The target is a DUF4265 domain-containing protein from Pseudomonadota.

Target sequence: MEKIFFKLNVVDDYPPVSMESVWSERLDSGLFRIGNIPFYTKDASLGDAVSAEVGVDGELIFKEVVVPGENSTFRIVVFDDGVNQIQKILEALVEVGCTWEGMGERFYSFNVPGDVDLDNVLVLLDKYVQANWLDYEYGMIRQ

Starting binder: MKSVFINKRYELELGSSSRKEYPYSIMLVKWNEEGTRPDLIDPIIGQFETEEEAEAYLKKVDAMTDEEKEELLKELLR

Structure prediction before any mutation:
């Protein structure tokens, strides 16, 4: 398992970090398959095969997606009004086919497999946005 | 307890997932030198079956001496 570092473009204090790392599997081709759901980058999704360059400190810095996968990524931030609904929200998104990773209590990144219709996910998200429970943003979309 | 600082640069934070096995983990957050904002989010340090186990790990780290925390950080960064 190798870590791939993504430099992030911070504008108006967002994202709140300048870099994130994700786990990867080194392939025989020398590419790296992304192995967890990124929290901030918009450049790659889980399952993409990427190239990387060695940085000044020996880290592998993301260069480009070479073989795109079929997975899409989106993220949510849960507002005060949604905090008691988090389990309901997560269970509903899993039921329609997503998987997720969470950081802290209110920030979640979701994987949408290629065989899951993104429109079904968006129906739920729009309902939750209307309720002022959360807001969402896309990561890398492949549908 | 959902997070603990190892030192002024490094923080451990509770992470979670939809995985059925070992859904809880610890993330390492690296702060800038000024301590004003994080520079790096580094996922998945350890895997735990329950939230209580992950929180107990954070409490154990919080109770460590500065020397023990420094030794732990060296292991985490390897």
């Amino acid at each position: 398992m190798e870590k791939i570092f993504f430099k992030l473009n911070v504008v108006d204090d967002y994202p709140p970090v300048s870099m994130e790392s994700v786990w990867s599997e080194r392939l025989d081709s020398g590419l790296f398959r992304i192995g967890n759901i990124p929290f901030y980058t918009k450049d790659a999704s889980l399952g993409d095969a990427v190239s990387a360059e060695v940085g000044v400190d020996g880290e592998l810095i993301f260069k480009e997606v070479v073989v795109p996968g079929e997975n899409s990524t989106f993220r949510i931030v849960v507002f005060d009004d949604g905090v008691n609904q988090i389990q309901k929200i997560l269970e509903a998104l899993v039921e329609v086919g997503c998987t997720w990773e969470g950081m802290g209590e209110r920030f979640y990144s979701f994987n949408v497999p290629g065989d899951v219709d993104l429109d079904n996910v968006l129906v739920l998200l729009d309902k939750y946005v209307q309720a002022n429970w959360l807001d969402y943003e896309y990561g890398m979309i492949r549908q | 307890m959902k997070s603990v600082f190892i030192n002024k640069r490094y923080e451990l934070e509770l992470g979670s997932s939809s995985r059925k096995e070992y859904p809880y983990s610890i993330m390492l957050v690296k702060w800038n030198e000024e301590g004003t904002r994080p520079d790096l989010i580094d996922p998945i340090i350890g895997q735990f079956e329950t939230e209580e186990e992950a929180e107990a790990y954070l409490k154990k780290v919080d109770a460590m001496t500065d020397e023990e925390k420094e030794e732990l950080l060296k292991e985490l960064l390897r």

All structures and effects on binding described here are computed predictions, not measurements.

## Round 1: L14I, S18N

Binder L14 grazes target M103 and G104, while binder S18 rests on target T99 and W100 and hydrogen-bonds to the W100 backbone. The pair is predicted to weaken binding. N18 keeps the serine's contacts and I14 loses only the faint touch on M103, so the contacts offer little explanation.

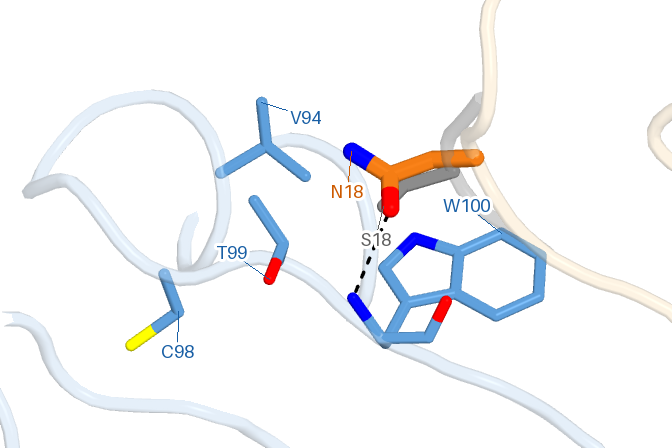
Binder S18N, with the old side chain gray, the new one orange, and target V94, T99 and W100 blue. Throughout, dashed lines are the polar contacts of just the one model drawn; the text follows the consensus of the predictions, so the two can differ.

## Round 2: S16H, I41V

Binder S16 touches target W100 and pairs backbones with G102; binder I41 lies against target V17 and M103. The variant comes out behind in the prediction. Backbone bonds survive, but the shorter valine no longer reaches V17, which may account for the loss.

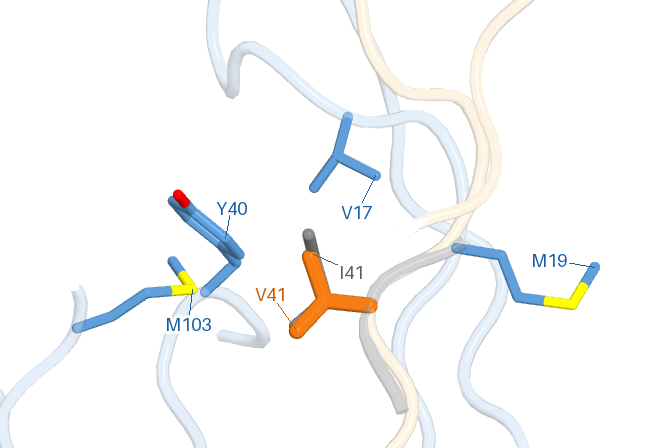
I41V beside target V17, M19 and M103.

## Round 3: S17F, P43L

Binder S17 contacts target E101, and binder P43 sits on target S21 and W23. These edits are predicted to impair binding. F17 still meets E101, while L43 reaches target N36 and shifts its backbone hydrogen bond from W23 to S21. Proline's rigidity may suit this strand end.

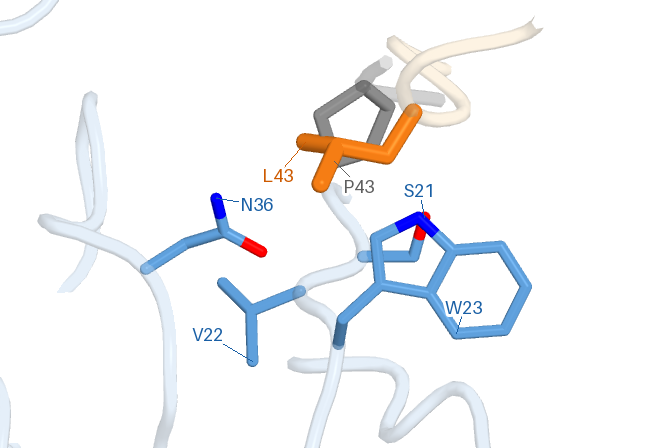
P43L with target S21, W23 and N36.

## Round 4: G15Q, S18L, L40Y, I41L

Binder G15 skims target G102, and binder S18 bonds to target W100. Binder L40 and I41 cover a patch including target F5, V17, M19 and M103. The result is a far poorer predicted binder, with no reliable placement on the target. Both contacting strands change together, so no single edit can be blamed.

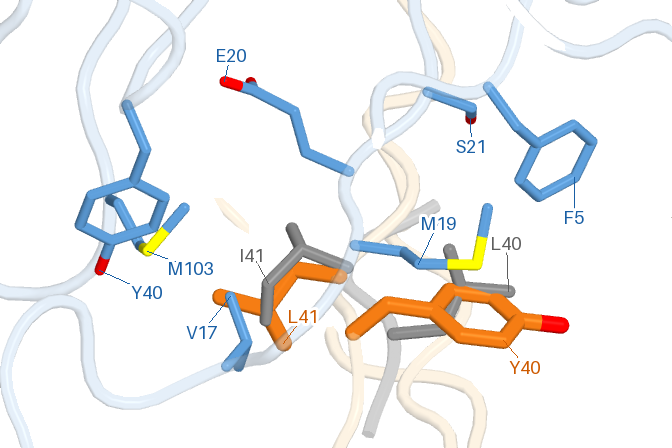
L40Y and I41L among target F5, V17, M19 and M103.

## Round 5: S16L, D39Q

Binder S16 pairs backbones with target G102, as binder D39 does with target S18 and M19. The edits are predicted to be very harmful. No dependable complex emerges; perhaps the larger side chains disturb the strand pairing.

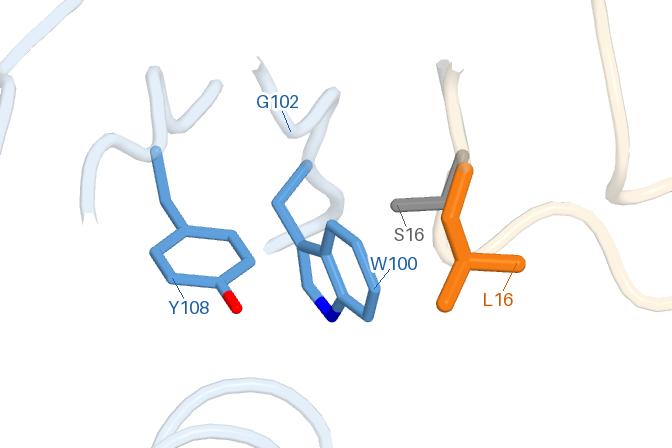
S16L near target W100, G102 and Y108.

## Round 6: P38S, L77K

Binder P38 leans on target V17, while helical L77 has no stable target contact. This variant is a better predicted binder and becomes the working design. S38 keeps V17 and adds backbone hydrogen bonds with target P16 and S18, and binder I41 gains target E20 and F39. Serine supplies the backbone NH that proline lacks, probably extending the strand pairing, though L77K may also contribute.

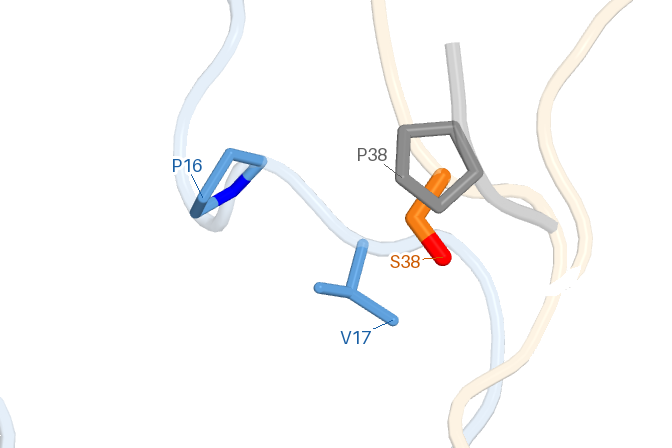
P38S against target P16 and V17.

## Round 7: M27T, R37K

Binder M27 covers target F39 and M103. Binder R37 lies along target V10 and P16 and bonds to the P15 backbone. Binding is predicted to weaken sharply. T27 loses steady contact and K37 only brushes P16, suggesting that methionine's reach, arginine's broad hydrogen-bonding tip, or both matter.

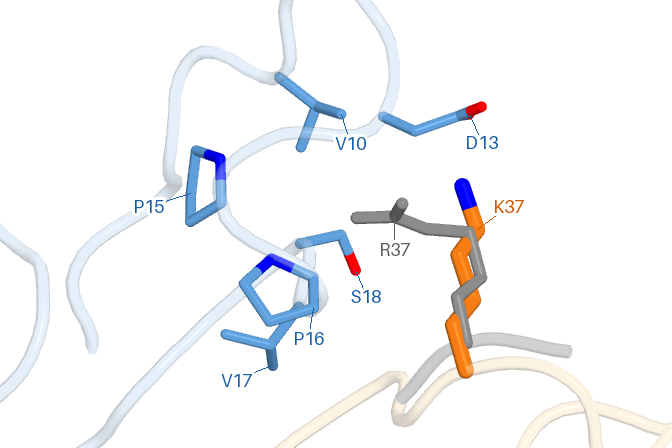
R37K by target V10, P15 and P16.

## Round 8: S18N, R37Q

Binder S18 meets target T99 and W100, and binder R37 meets target V10, P15 and P16. In the prediction, the pair comes out behind. N18 preserves its contacts, but Q37 gives up V10, and binder L40 leaves target F5. Reduced nonpolar contact is a plausible cause.

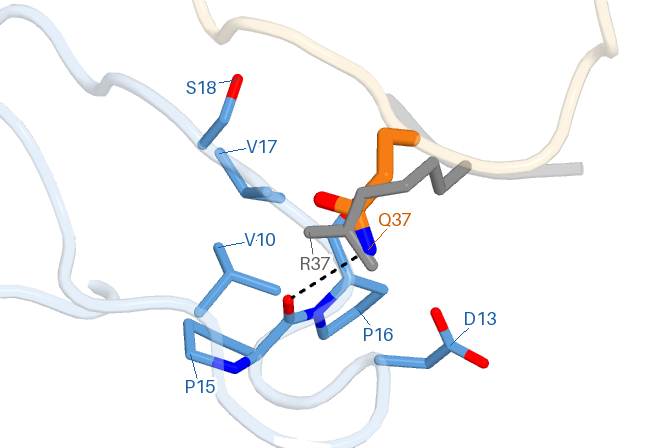
R37Q with target V10, P15 and P16.

## Round 9: S16F, S18Y

Both binder serines sit against target W100. Making them aromatic is predicted to impair binding severely, and the binder's position becomes uncertain. There may be too little room for rings where the backbones approach so closely.

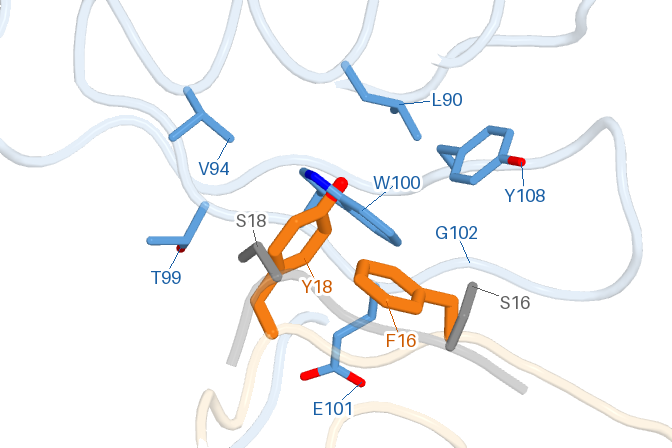
S16F and S18Y, overlaid on the earlier design's pose, near target V94, W100 and G102.

## Round 10: S18N, M27A, R37Q, P43M

Binder S18 touches target T99 and W100, and binder M27 touches target F39 and M103. Binder R37 holds the target loop around P16, while binder P43 bonds to target W23. The combination comes out far behind in the prediction. A27 loses F39, Q37 retains only P16, and M43 trades W23 for F39 and M103. The new packing apparently cannot offset these scattered losses.

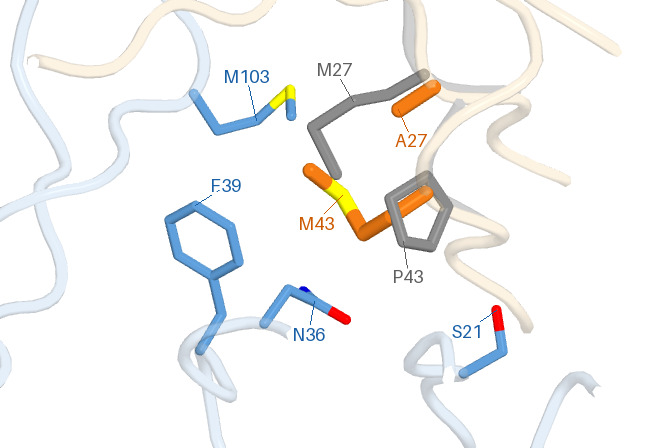
P43M and M27A with target S21, F39 and M103.

## Round 11: M27Y, G46K

Binder M27 rests on target F39 and M103; binder G46 makes no lasting target contact. The edits are predicted to strengthen binding, and both enter the working design. Y27 keeps the packing and adds a hydrogen bond to target E101. That bond may explain the gain, although K46, still without steady contact, could act indirectly.

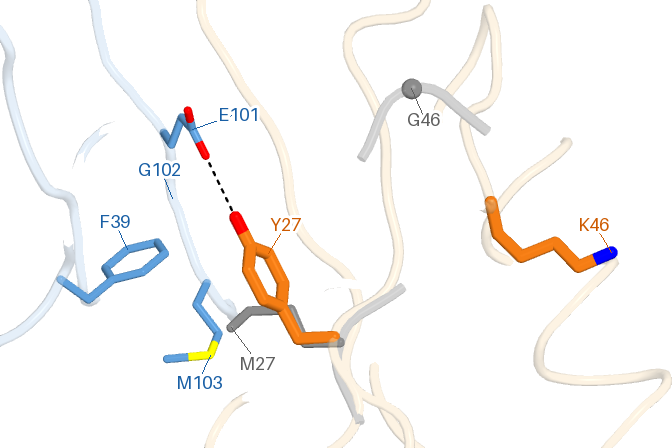
M27Y and G46K, with target F39, E101 and M103.

## Round 12: V4A, Y27M, S38N, D42I

Binder V4 has no stable target contact, and binder Y27 meets target F39, E101 and M103. Binder S38 pairs with target P16 and S18, while binder D42 forms a salt bridge with target K3 and a hydrogen bond to S21. Together the edits are predicted to improve binding, and the working design takes all four.

N38 keeps the backbone pairing, and I42 replaces polar bonds with packing against K3 and S21. M27 drops the bond to E101, which now forms a salt bridge with binder R19. Neither the tyrosine's bond nor the aspartate's charge seems essential, but the credit cannot be divided.

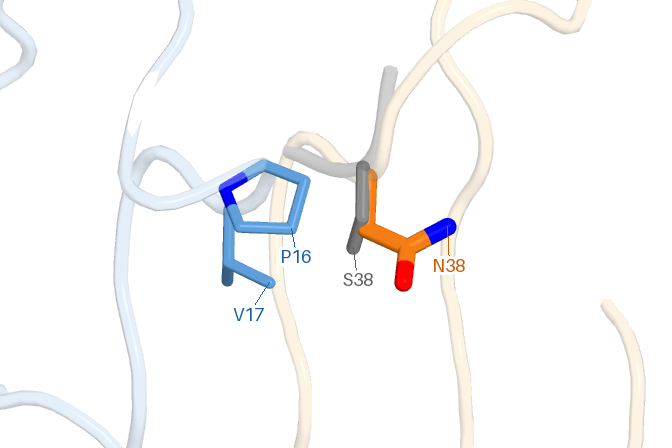
S38N beside target P16 and V17.

## Round 13: L40R, P43L

Binder L40 nestles against target F5 and M19, and the binder's P43 backbone bonds to target W23. This is a much poorer predicted binder. R40 moves to target V17 and M103, L43 touches W23 without the bond, and binder R37 loses much of its hold. A charge probably suits the leucine's hydrophobic site badly, though losing proline may also hurt.

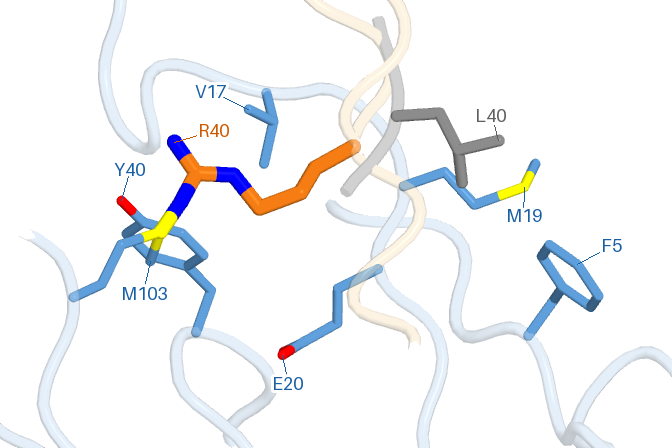
L40R among target F5, V17, M19 and M103.

## Round 14: S17W, R37Y

Binder S17 touches target E101, while binder R37 contacts target V10 and P15 through S18. The prediction puts this variant far behind, without a trustworthy bound arrangement. Tyrosine may be unable to reproduce arginine's hydrogen bonds, and tryptophan may crowd its strand.

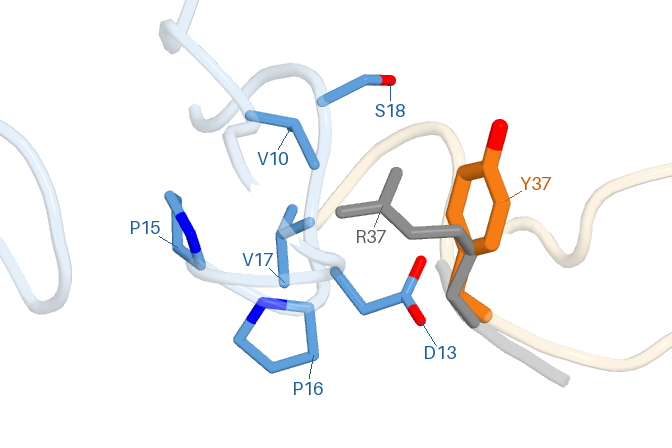
R37Y near target V10, P15, P16 and S18.

## Round 15: S17R, S18I

Binder S17 and S18 lie against target E101 and W100, respectively. Replacing them is predicted to weaken binding greatly. No convincing complex forms, despite arginine's potential attraction to E101. Branched, nonpolar isoleucine may fit poorly beside the W100 backbone.

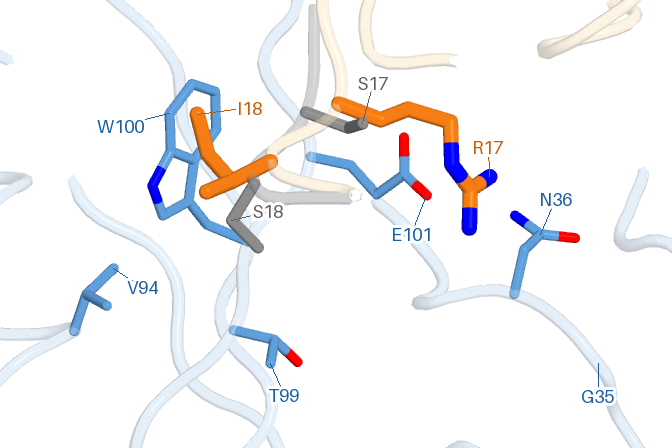
S18I and S17R, overlaid on the earlier design's pose, with target T99, W100 and E101.

## Round 16: S16N, S18Y, D39T, R78I

Binder S16, S18 and D39 make backbone bonds with target G102, W100 and M19, respectively; binder R78 just reaches target K3. The set is predicted to be strongly harmful, and its placement is unresolved. As in rounds 4, 9 and 15, bulk at binder position 18 is a suspect, though never tested alone.

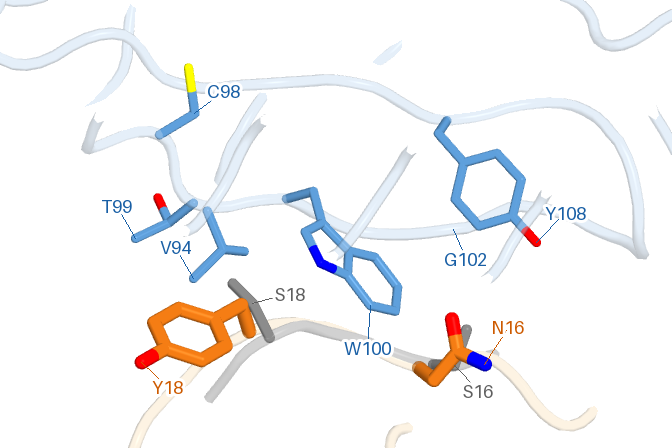
S18Y and S16N by target T99, W100 and G102.

## Round 17: R37Y, P43Y

Binder R37 hydrogen-bonds to target P15 and S18, and binder P43 to target W23. Two tyrosines here are predicted to impair binding substantially. Y43 gains contacts including target N36, F39 and E101, but Y37 keeps only P16, and binder M27 and I41 lose F39. Y43 may simply displace its neighbours while the hold on the loop loosens.

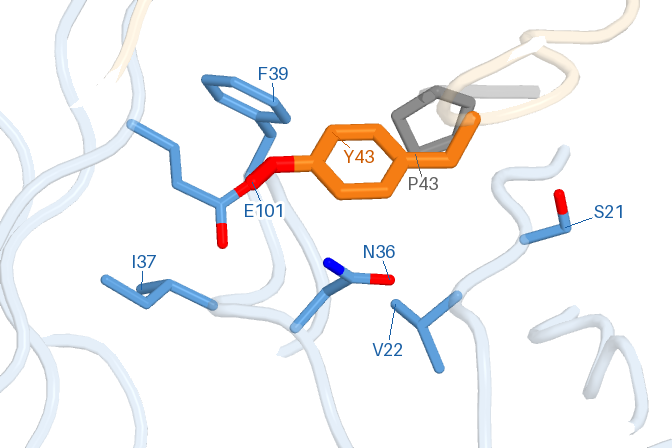
P43Y among target N36, F39 and E101.

## The final design

The best design is that of round 12, a far better predicted binder than the start. It carries V4A, P38N, D42I, G46K and L77K.

Final sequence: MKSAFINKRYELELGSSSRKEYPYSIMLVKWNEEGTRNDLIIPIIKQFETEEEAEAYLKKVDAMTDEEKEELLKELKR

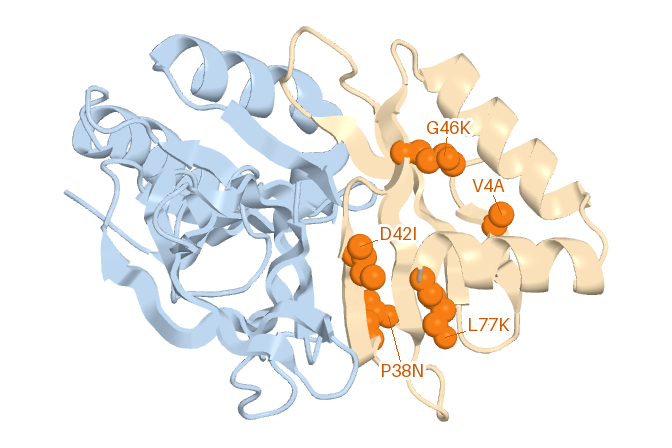
The final complex, with the target pale blue, the binder pale orange, and side chains that differ from the start as orange spheres.

## What the target wants

The predictions favor a binder that pairs backbones with two target segments, P16 to S21 and W100 to G102. Because edits always come in groups, preferences at single positions are inferences.

Along the first segment, they favor serine or asparagine over proline at binder position 38, followed by D39 and hydrophobic L40 and I41. Isoleucine works at 42. At either end, binder R37 grips the target loop and binder P43 bonds to target W23. Along the second segment, small serines at binder positions 16 to 18 fare best. Binder position 27 suits methionine or tyrosine, both long enough to cover target F39 and M103.

The changes to avoid, by these predictions, are bulk at binder positions 16 to 18, a short side chain at 27, a charge at 40, and replacement of R37 or P43.